Scientist: The target is a valyl-tRNA synthetase tRNA-binding arm domain-containing protein from Variovorax: MMATQRPAPLIEKDLAEQRKQLANIERATKGLSPETKENSSAPTKAAGDKKLIEAKIAELEAELKSLGDPAP

The starting design is a 91-residue minibinder: SPAAIYKRILADVREFIENIEDAKPEIDDPEDFKDFLKYAKDLFIDLYKDDLKAIKELEDVDEDDEEVKEEAKKLLKELKEAIEEVKELLQ

The two are predicted to dock like this:
Amino acid sequence: MMATQRPAPLIEKDLAEQRKQLANIERATKGLSPETKENSSAPTKAAGDKKLIEAKIAELEAELKSLGDPAP
Amino acid sequence: SPAAIYKRILADVREFIENIEDAKPEIDDPEDFKDFLKYAKDLFIDLYKDDLKAIKELEDVDEDDEEVKEEAKKLLKELKEAIEEVKELLQ
């Protein structure tokens, strides 16, 4: 288990930043056609960035929830 | 075929331009808009770098069919103009 917990306002700030970055990916990729590219990893950059950000958001949400349930 | 490749890329580049123009009034904070532009530039390069290289190499391909050659030249010109517009938007 983690040795320290962060205050909710800091976690919420990190959440807001991650959600902002996710919105930027969605804005930049809106309407772009999916296509097959020969042996290229370039089409997966946006998908990879999104996956990492979504995983970070889930982590931060769980961290924040753990503060809301201090006494089961 | 070269023309099919150019049409696909041209459509995506034009959509990308539209996305940048749509984001400008939606993002009020100038620093947030700069962050968006930086991401958009990196994304554009990563998504299309191989296609842009292929376009440059296809420009030199010797095509026997003059009608196909002329269509490809027209689309390549339109694509180069669209790419220049993207570069201006991302400055």
């Amino acid at each position: 288990m983690m040795a320290t917990q962060r205050p909710a306002p800091l976690i919420e700030k990190d959440l807001a930043e991650q959600r902002k970055q996710l919105a930027n990916i969605e804005r930049a990729t809106k309407g772009l056609s999916p296509e097959t590219k020969e042996n290229s990893s370039a089409p997966t950059k946006a998908a990879g960035d999104k996956k990492l950000i979504e995983a970070k958001i889930a982590e931060l949400e769980a961290e924040l929830k753990s503060l809301g349930d201090p006494a089961p | 075929s070269p023309a099919a490749i150019y049409k696909r890329i041209l459509a995506d580049v034009r959509e990308f331009i539209e996305n940048i123009e749509d984001a400008k009034p939606e993002i009020d904070d100038p620093e947030d808009f700069k962050d968006f532009l930086k991401y958009a530039k990196d994304l554009f390069i990563d998504l299309y770098k191989d296609d842009l290289k292929a376009i440059k190499e296809l420009e030199d391909v010797d095509e026997d069919d003059e009608e196909v050659k002329e269509e490809a030249k027209k689309l390549l010109k339109e694509l180069k103009e669209a790419i220049e517009e993207v570069k201006e938007l991302l400055q």

Where do they meet?

Colleague: The site spans the target's helical stretch from Lys20 to Thr29, the loop from Lys30 to Ser33, and residues onward to Ala46. The binder's first helix runs along that loop, while its second lays Phe36, Tyr39 and Leu43 around target Ala28. All structures and binding changes here are computational predictions, not observations. Each mutant is compared with the best design so far, the parent.

Scientist: What happens to binding if we go with L43F+Y48M?

Colleague: It is predicted to improve greatly. Binder Leu43 touches target Ala28, whereas phenylalanine reaches Thr29, Leu32, Ala42 and Ala46. Position 48 goes from grazing target Leu32 to making no steady contact. An aromatic ring filling a largely nonpolar hollow is the likelier explanation, although the substitutions come together. Both are carried forward.

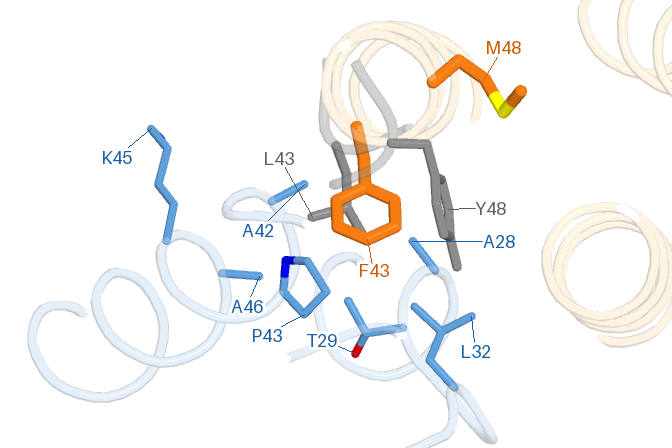
L43F+Y48M near target Ala28, Thr29, Leu32, Ala42 and Ala46, with old side chains gray, new ones orange and target residues blue. Only one of the repeated predictions is pictured each time, with dashes for its possible hydrogen bonds; the discussion ignores those that don't recur across predictions.

Scientist: Summarise the binding consequence of R8T+D35S.

Colleague: Essentially unaltered binding, in the model. Threonine gives up binder Arg8's packing against target Glu35, and position 35 of the binder only brushes target Asn24 either way. Neither side chain seems essential, and the parent stays.

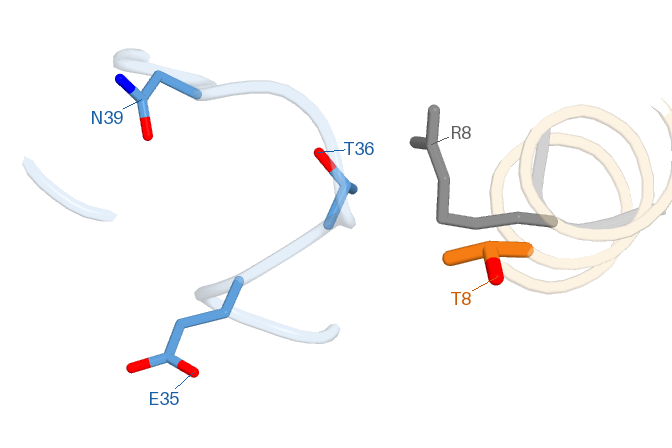
R8T beside target Glu35, Thr36 and Asn39.

Scientist: Tell me what A23D+D46L does to affinity.

Colleague: It lowers the predicted affinity. Binder Asp23 forms a salt bridge with target Lys30 and rests against Arg27, while Leu46 settles on target Ala42 and Lys45. However, binder Glu26 loses its salt bridge to Arg27. The new contacts may come at the expense of better ones.

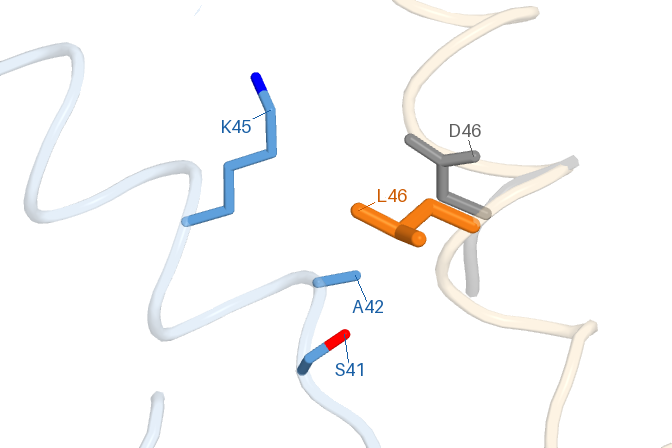
D46L beside target Ser41, Ala42 and Lys45.

Scientist: And if we go with E57K+E88K?

Colleague: Computed binding is roughly unchanged. These binder positions, on the second and third helices, make no steady target contact with either charge, which probably explains why the reversal matters so little.

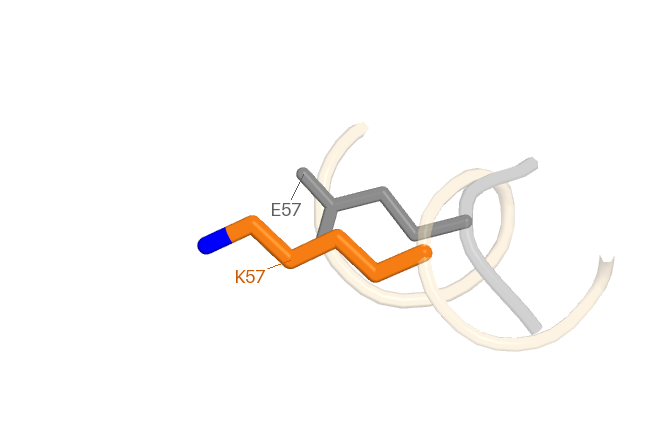
E57K, with no target residue near enough to draw.

Scientist: How would you sum up E15W+F43I?

Colleague: Sharply reduced binding is predicted. Binder Trp15 keeps the glutamate's contacts with target Gly31 and Leu32 and adds a hydrogen bond to the backbone of Ala28. But Ile43 reaches only Ala28, abandoning the hollow the ring occupied. That suggests being hydrophobic is not enough at 43, though the tryptophan may share the blame.

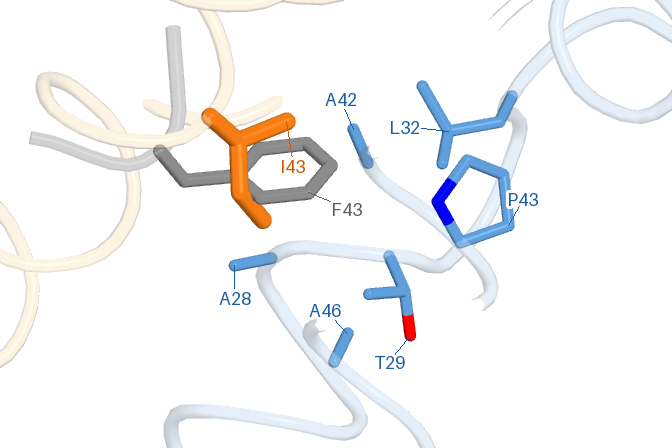
F43I among target Ala28, Thr29, Leu32, Ala42 and Ala46.

Scientist: What does N19E+F36E do to affinity?

Colleague: It lowers it greatly, by prediction. Binder Asn19 hydrogen-bonds to the backbone of target Arg27, Ala28 and Lys30, whereas glutamate, lacking the amide's donor group, makes no steady contact. Binder Glu36 gains a salt bridge to Arg27 but loses the ring's contact with Ala28, and Glu26 loses its own bridge to Arg27. Matching the target's positive charge apparently cannot replace a close fit.

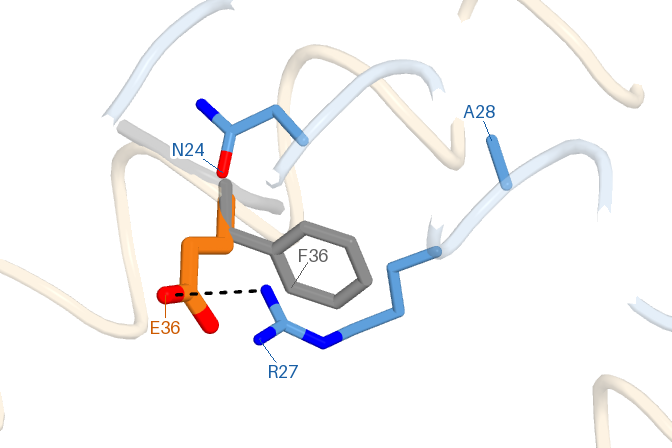
F36E beside target Asn24, Arg27 and Ala28.

Scientist: What happens with I27M+F43L?

Colleague: Modelled binding gets much weaker. In the binder's loop, Met27 lies against target Arg27 just as isoleucine does. Leu43 retreats to Ala28, releasing target Thr29, Leu32, Ala42 and Ala46. Since the binder still has Met48, this supports the ring as the source of the earlier gain, though Met27 could have its own cost.

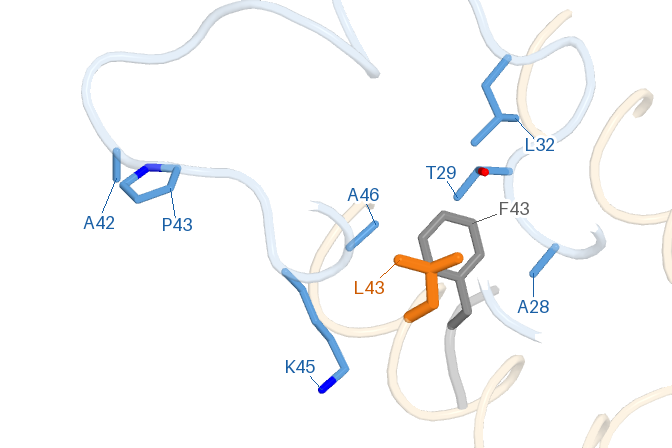
F43L among target Ala28, Thr29, Leu32, Ala42 and Ala46.

Scientist: Summarise the consequence of A23W+F43W.

Colleague: Greatly reduced binding, in the prediction. Binder Trp43 keeps the phenylalanine's contacts and adds target Ala28 and Pro43. Trp23 presses on target Arg27 and Lys30 and bonds to the Arg27 backbone, while binder Asn19 loses Lys30 and Glu26 loses its salt bridge. Either tryptophan may be too bulky, so a wider footprint need not mean a better fit.

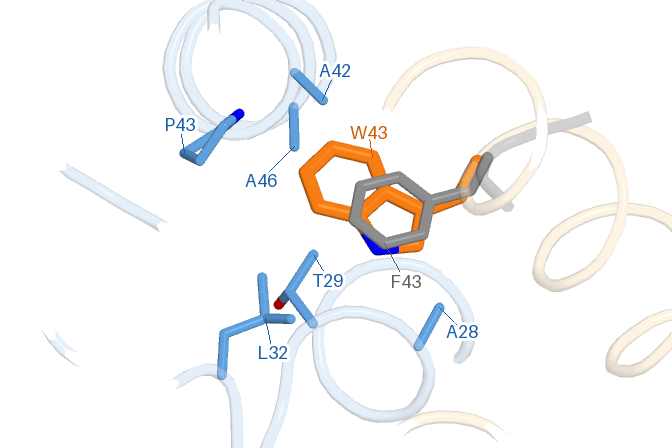
F43W among target Ala28, Thr29, Leu32, Ala42, Pro43 and Ala46.

Scientist: Tell me what R8A+D60A does to affinity.

Colleague: It leaves the computed affinity about where it was. Alanine removes binder Arg8's contact with target Glu35, and position 60 has no steady contact before or after. As with threonine, the arginine looks dispensable in this parent.

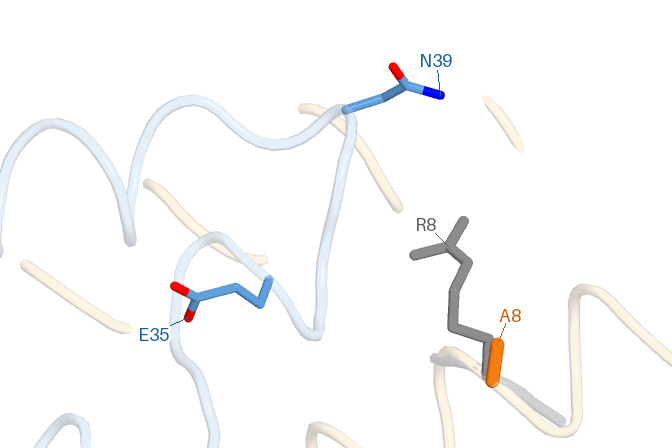
R8A near target Glu35 and Asn39.

Scientist: What if we go with A23L+F43L?

Colleague: Binding is predicted to get much weaker. The model cannot place this mutant reliably, so there are no new contacts to interpret. Losing the binder's ring at 43 again accompanies a large drop, but Leu23, replacing an alanine that skims target Arg27, could contribute.

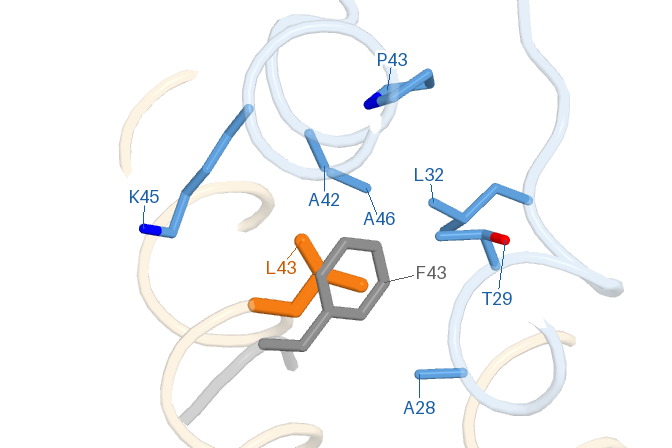
F43L with target Ala28, Thr29, Leu32, Ala42 and Ala46.

Scientist: What is the consequence of N19A+D50Y?

Colleague: Predicted binding is about the same. Binder Ala19 forfeits the asparagine's backbone hydrogen bonds and barely reaches target Arg27. Tyr50 trades the aspartate's bond to the target Ser41 backbone for contact with Asn39, keeping Ser40, and binder Arg8 gains polar links to target Glu35 and Thr36. Either gains offset losses or Asn19 matters less than its bonds suggest. The parent stays.

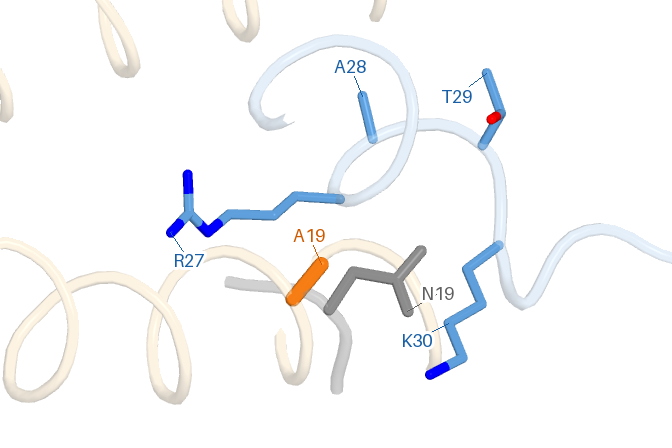
N19A beside target Arg27, Ala28, Thr29 and Lys30.

Scientist: What does F16L+F43S do to affinity?

Colleague: It lowers the modelled affinity a great deal. Binder Leu16 sits more closely on target Ala28, but small, polar Ser43 leaves the hollow and touches Lys45 instead. The binder shifts, and its Phe44 moves onto target Ala28 and Thr29, seemingly a poor replacement for the missing ring.

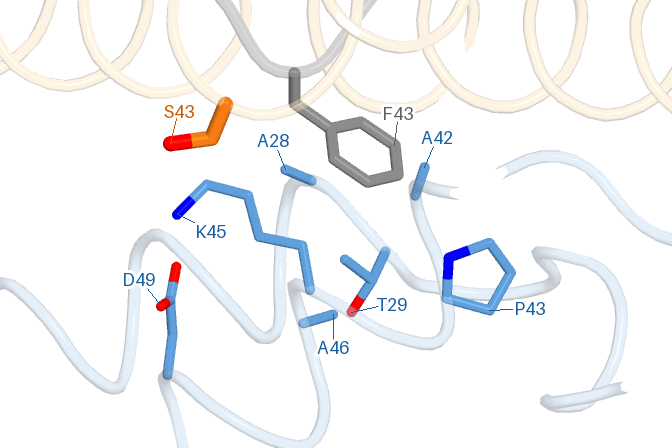
F43S near target Ala28, Thr29, Ala42, Lys45 and Ala46.

Scientist: What happens to binding with R8H+Y39F?

Colleague: It is expected to weaken. Binder His8 leaves target Glu35 and only grazes Glu38 and Asn39. Binder Phe39 retains the tyrosine's packing on target Asn24, Ile25 and Ala28. Since other replacements of Arg8 are tolerated, I suspect the missing hydroxyl, but the contacts don't establish that.

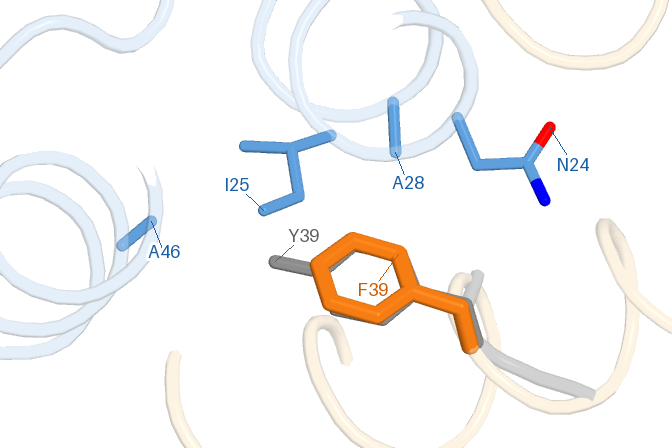
Y39F beside target Asn24, Ile25, Ala28 and Ala46.

Scientist: Summarise the K7R+A11G mutant.

Colleague: Enhanced binding is predicted. Neither binder position has a steady target contact before or after. Nearby, binder Arg8 gains a salt bridge to target Glu35 and Asp12 a hydrogen bond to Ser33, while Asn19 loses its bond to the Ala28 backbone. The first helix may seat a little differently, but the cause is unclear. Both substitutions join the parent.

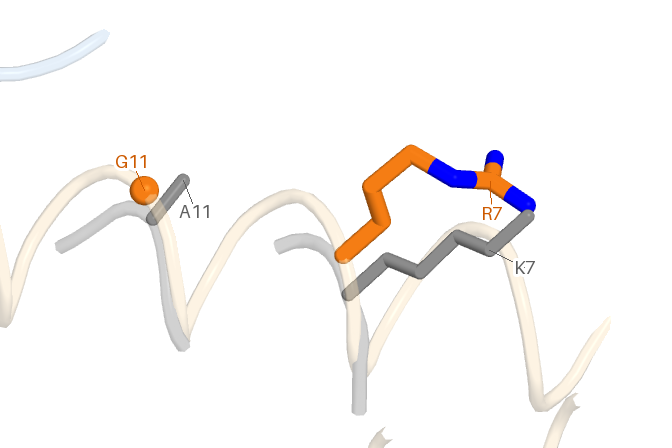
K7R+A11G, with no target residue within drawing range.

Scientist: Tell me what D22N+F36I does to affinity.

Colleague: It lowers it steeply in the model, and no trustworthy pose emerges. In the parent, binder Asp22 hardly reaches target Lys30, while Phe36 covers Asn24, Arg27 and Ala28. Both replacements of Phe36 accompany large drops, which points to a need for its flat ring, though neither is tested alone.

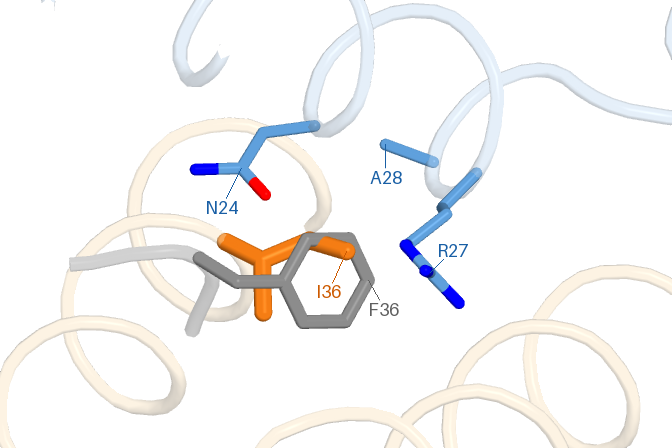
F36I with target Asn24, Arg27 and Ala28.

Scientist: And if we go with D32S+L47F?

Colleague: Predicted binding gets weaker. Serine loses binder Asp32's salt bridge to target Lys20. Binder Phe47 spreads from target Pro43 onto Leu32, Lys37 and Ala42, while Arg8 loses target Glu35 and Asp12 its bond to Thr36. The added packing apparently fails to repay the lost polar links.

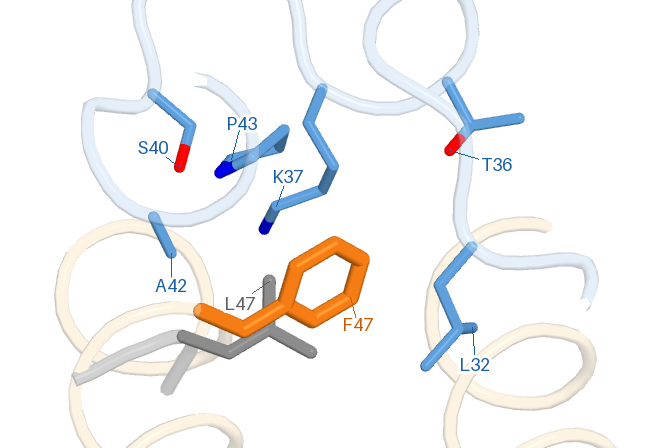
L47F among target Leu32, Lys37, Ala42 and Pro43.

Scientist: How would you sum up D12L+A23V?

Colleague: Reduced binding, as computed. Binder Asp12 hydrogen-bonds to target Ser33 and Thr36, which a leucine side chain cannot do. Val23 leans on target Arg27, the binder shifts, and its Glu15 takes over the bonds to Ser33 and Thr36. Those hydroxyls seem to favor a polar partner, though every enlargement of Ala23 also appears in a weaker mutant.

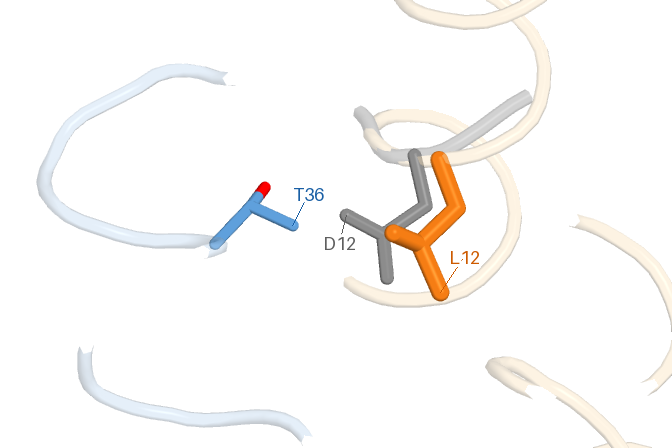
D12L near target Thr36, with the old binder laid onto the new pose.

Scientist: What does E15Q+D46W do to affinity?

Colleague: It lowers the expected affinity. Binder Gln15 keeps target Gly31 and adds Leu32, and Trp46 covers target Ser41, Ala42 and Lys45, where aspartate barely makes contact. Yet binder Arg8 loses target Glu35, and Asp12 loses a bond to Ser33. As with leucine at 46, extra hydrophobic contact accompanies a decline, perhaps because an acid better suits nearby Lys45.

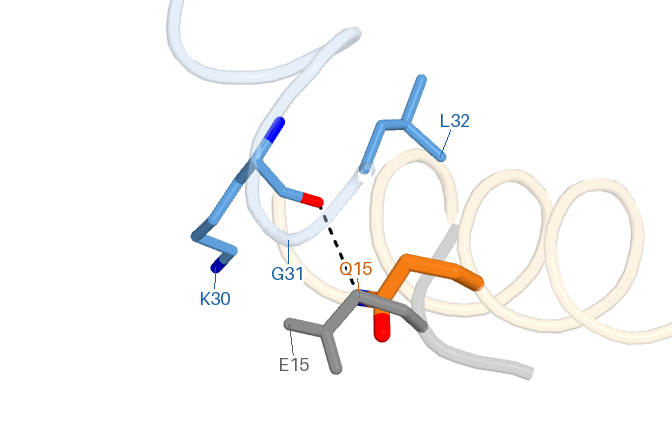
E15Q beside target Lys30, Gly31 and Leu32.

Scientist: Which design comes out best overall?

Colleague: The one carrying K7R+A11G+L43F+Y48M, predicted to bind far better than the start, with a confidently modelled interface: SPAAIYRRILGDVREFIENIEDAKPEIDDPEDFKDFLKYAKDFFIDLMKDDLKAIKELEDVDEDDEEVKEEAKKLLKELKEAIEEVKELLQ

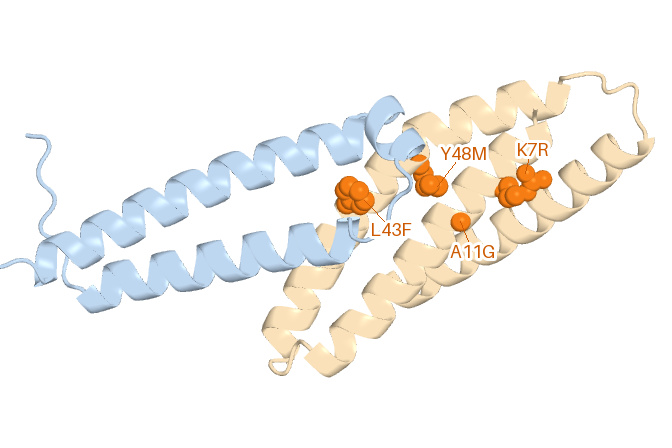
The final complex, with the target pale blue, the binder pale orange and side chains that differ from the start as orange spheres.

Scientist: So what does this target want from a binder?

Colleague: The predictions favor an aromatic core on the binder's second helix. Phenylalanine at 43, against target Thr29, Leu32, Ala42 and Pro43, has the strongest support, since mutants with leucine, isoleucine, serine or tryptophan there all fare far worse. Beside it, they favor Phe36 over target Asn24, Arg27 and Ala28 and, less certainly, tyrosine at 39.

Around that core, they favor polar partners: binder Asp12 for target Ser33 and Thr36, Glu26 for Arg27, and Asp32 for Lys20. Arg7 and Gly11 help as a pair, for uncertain reasons. Binder Arg8 tolerates small replacements in the earlier parent, and Asn19 can give way to alanine alongside Tyr50.

They argue against enlarging binder Ala23, putting hydrophobic bulk at 46 or 47, or swapping core packing for charge. Because the substitutions come in pairs, these individual preferences remain inferences, but added contacts repeatedly fail to help when they displace existing ones.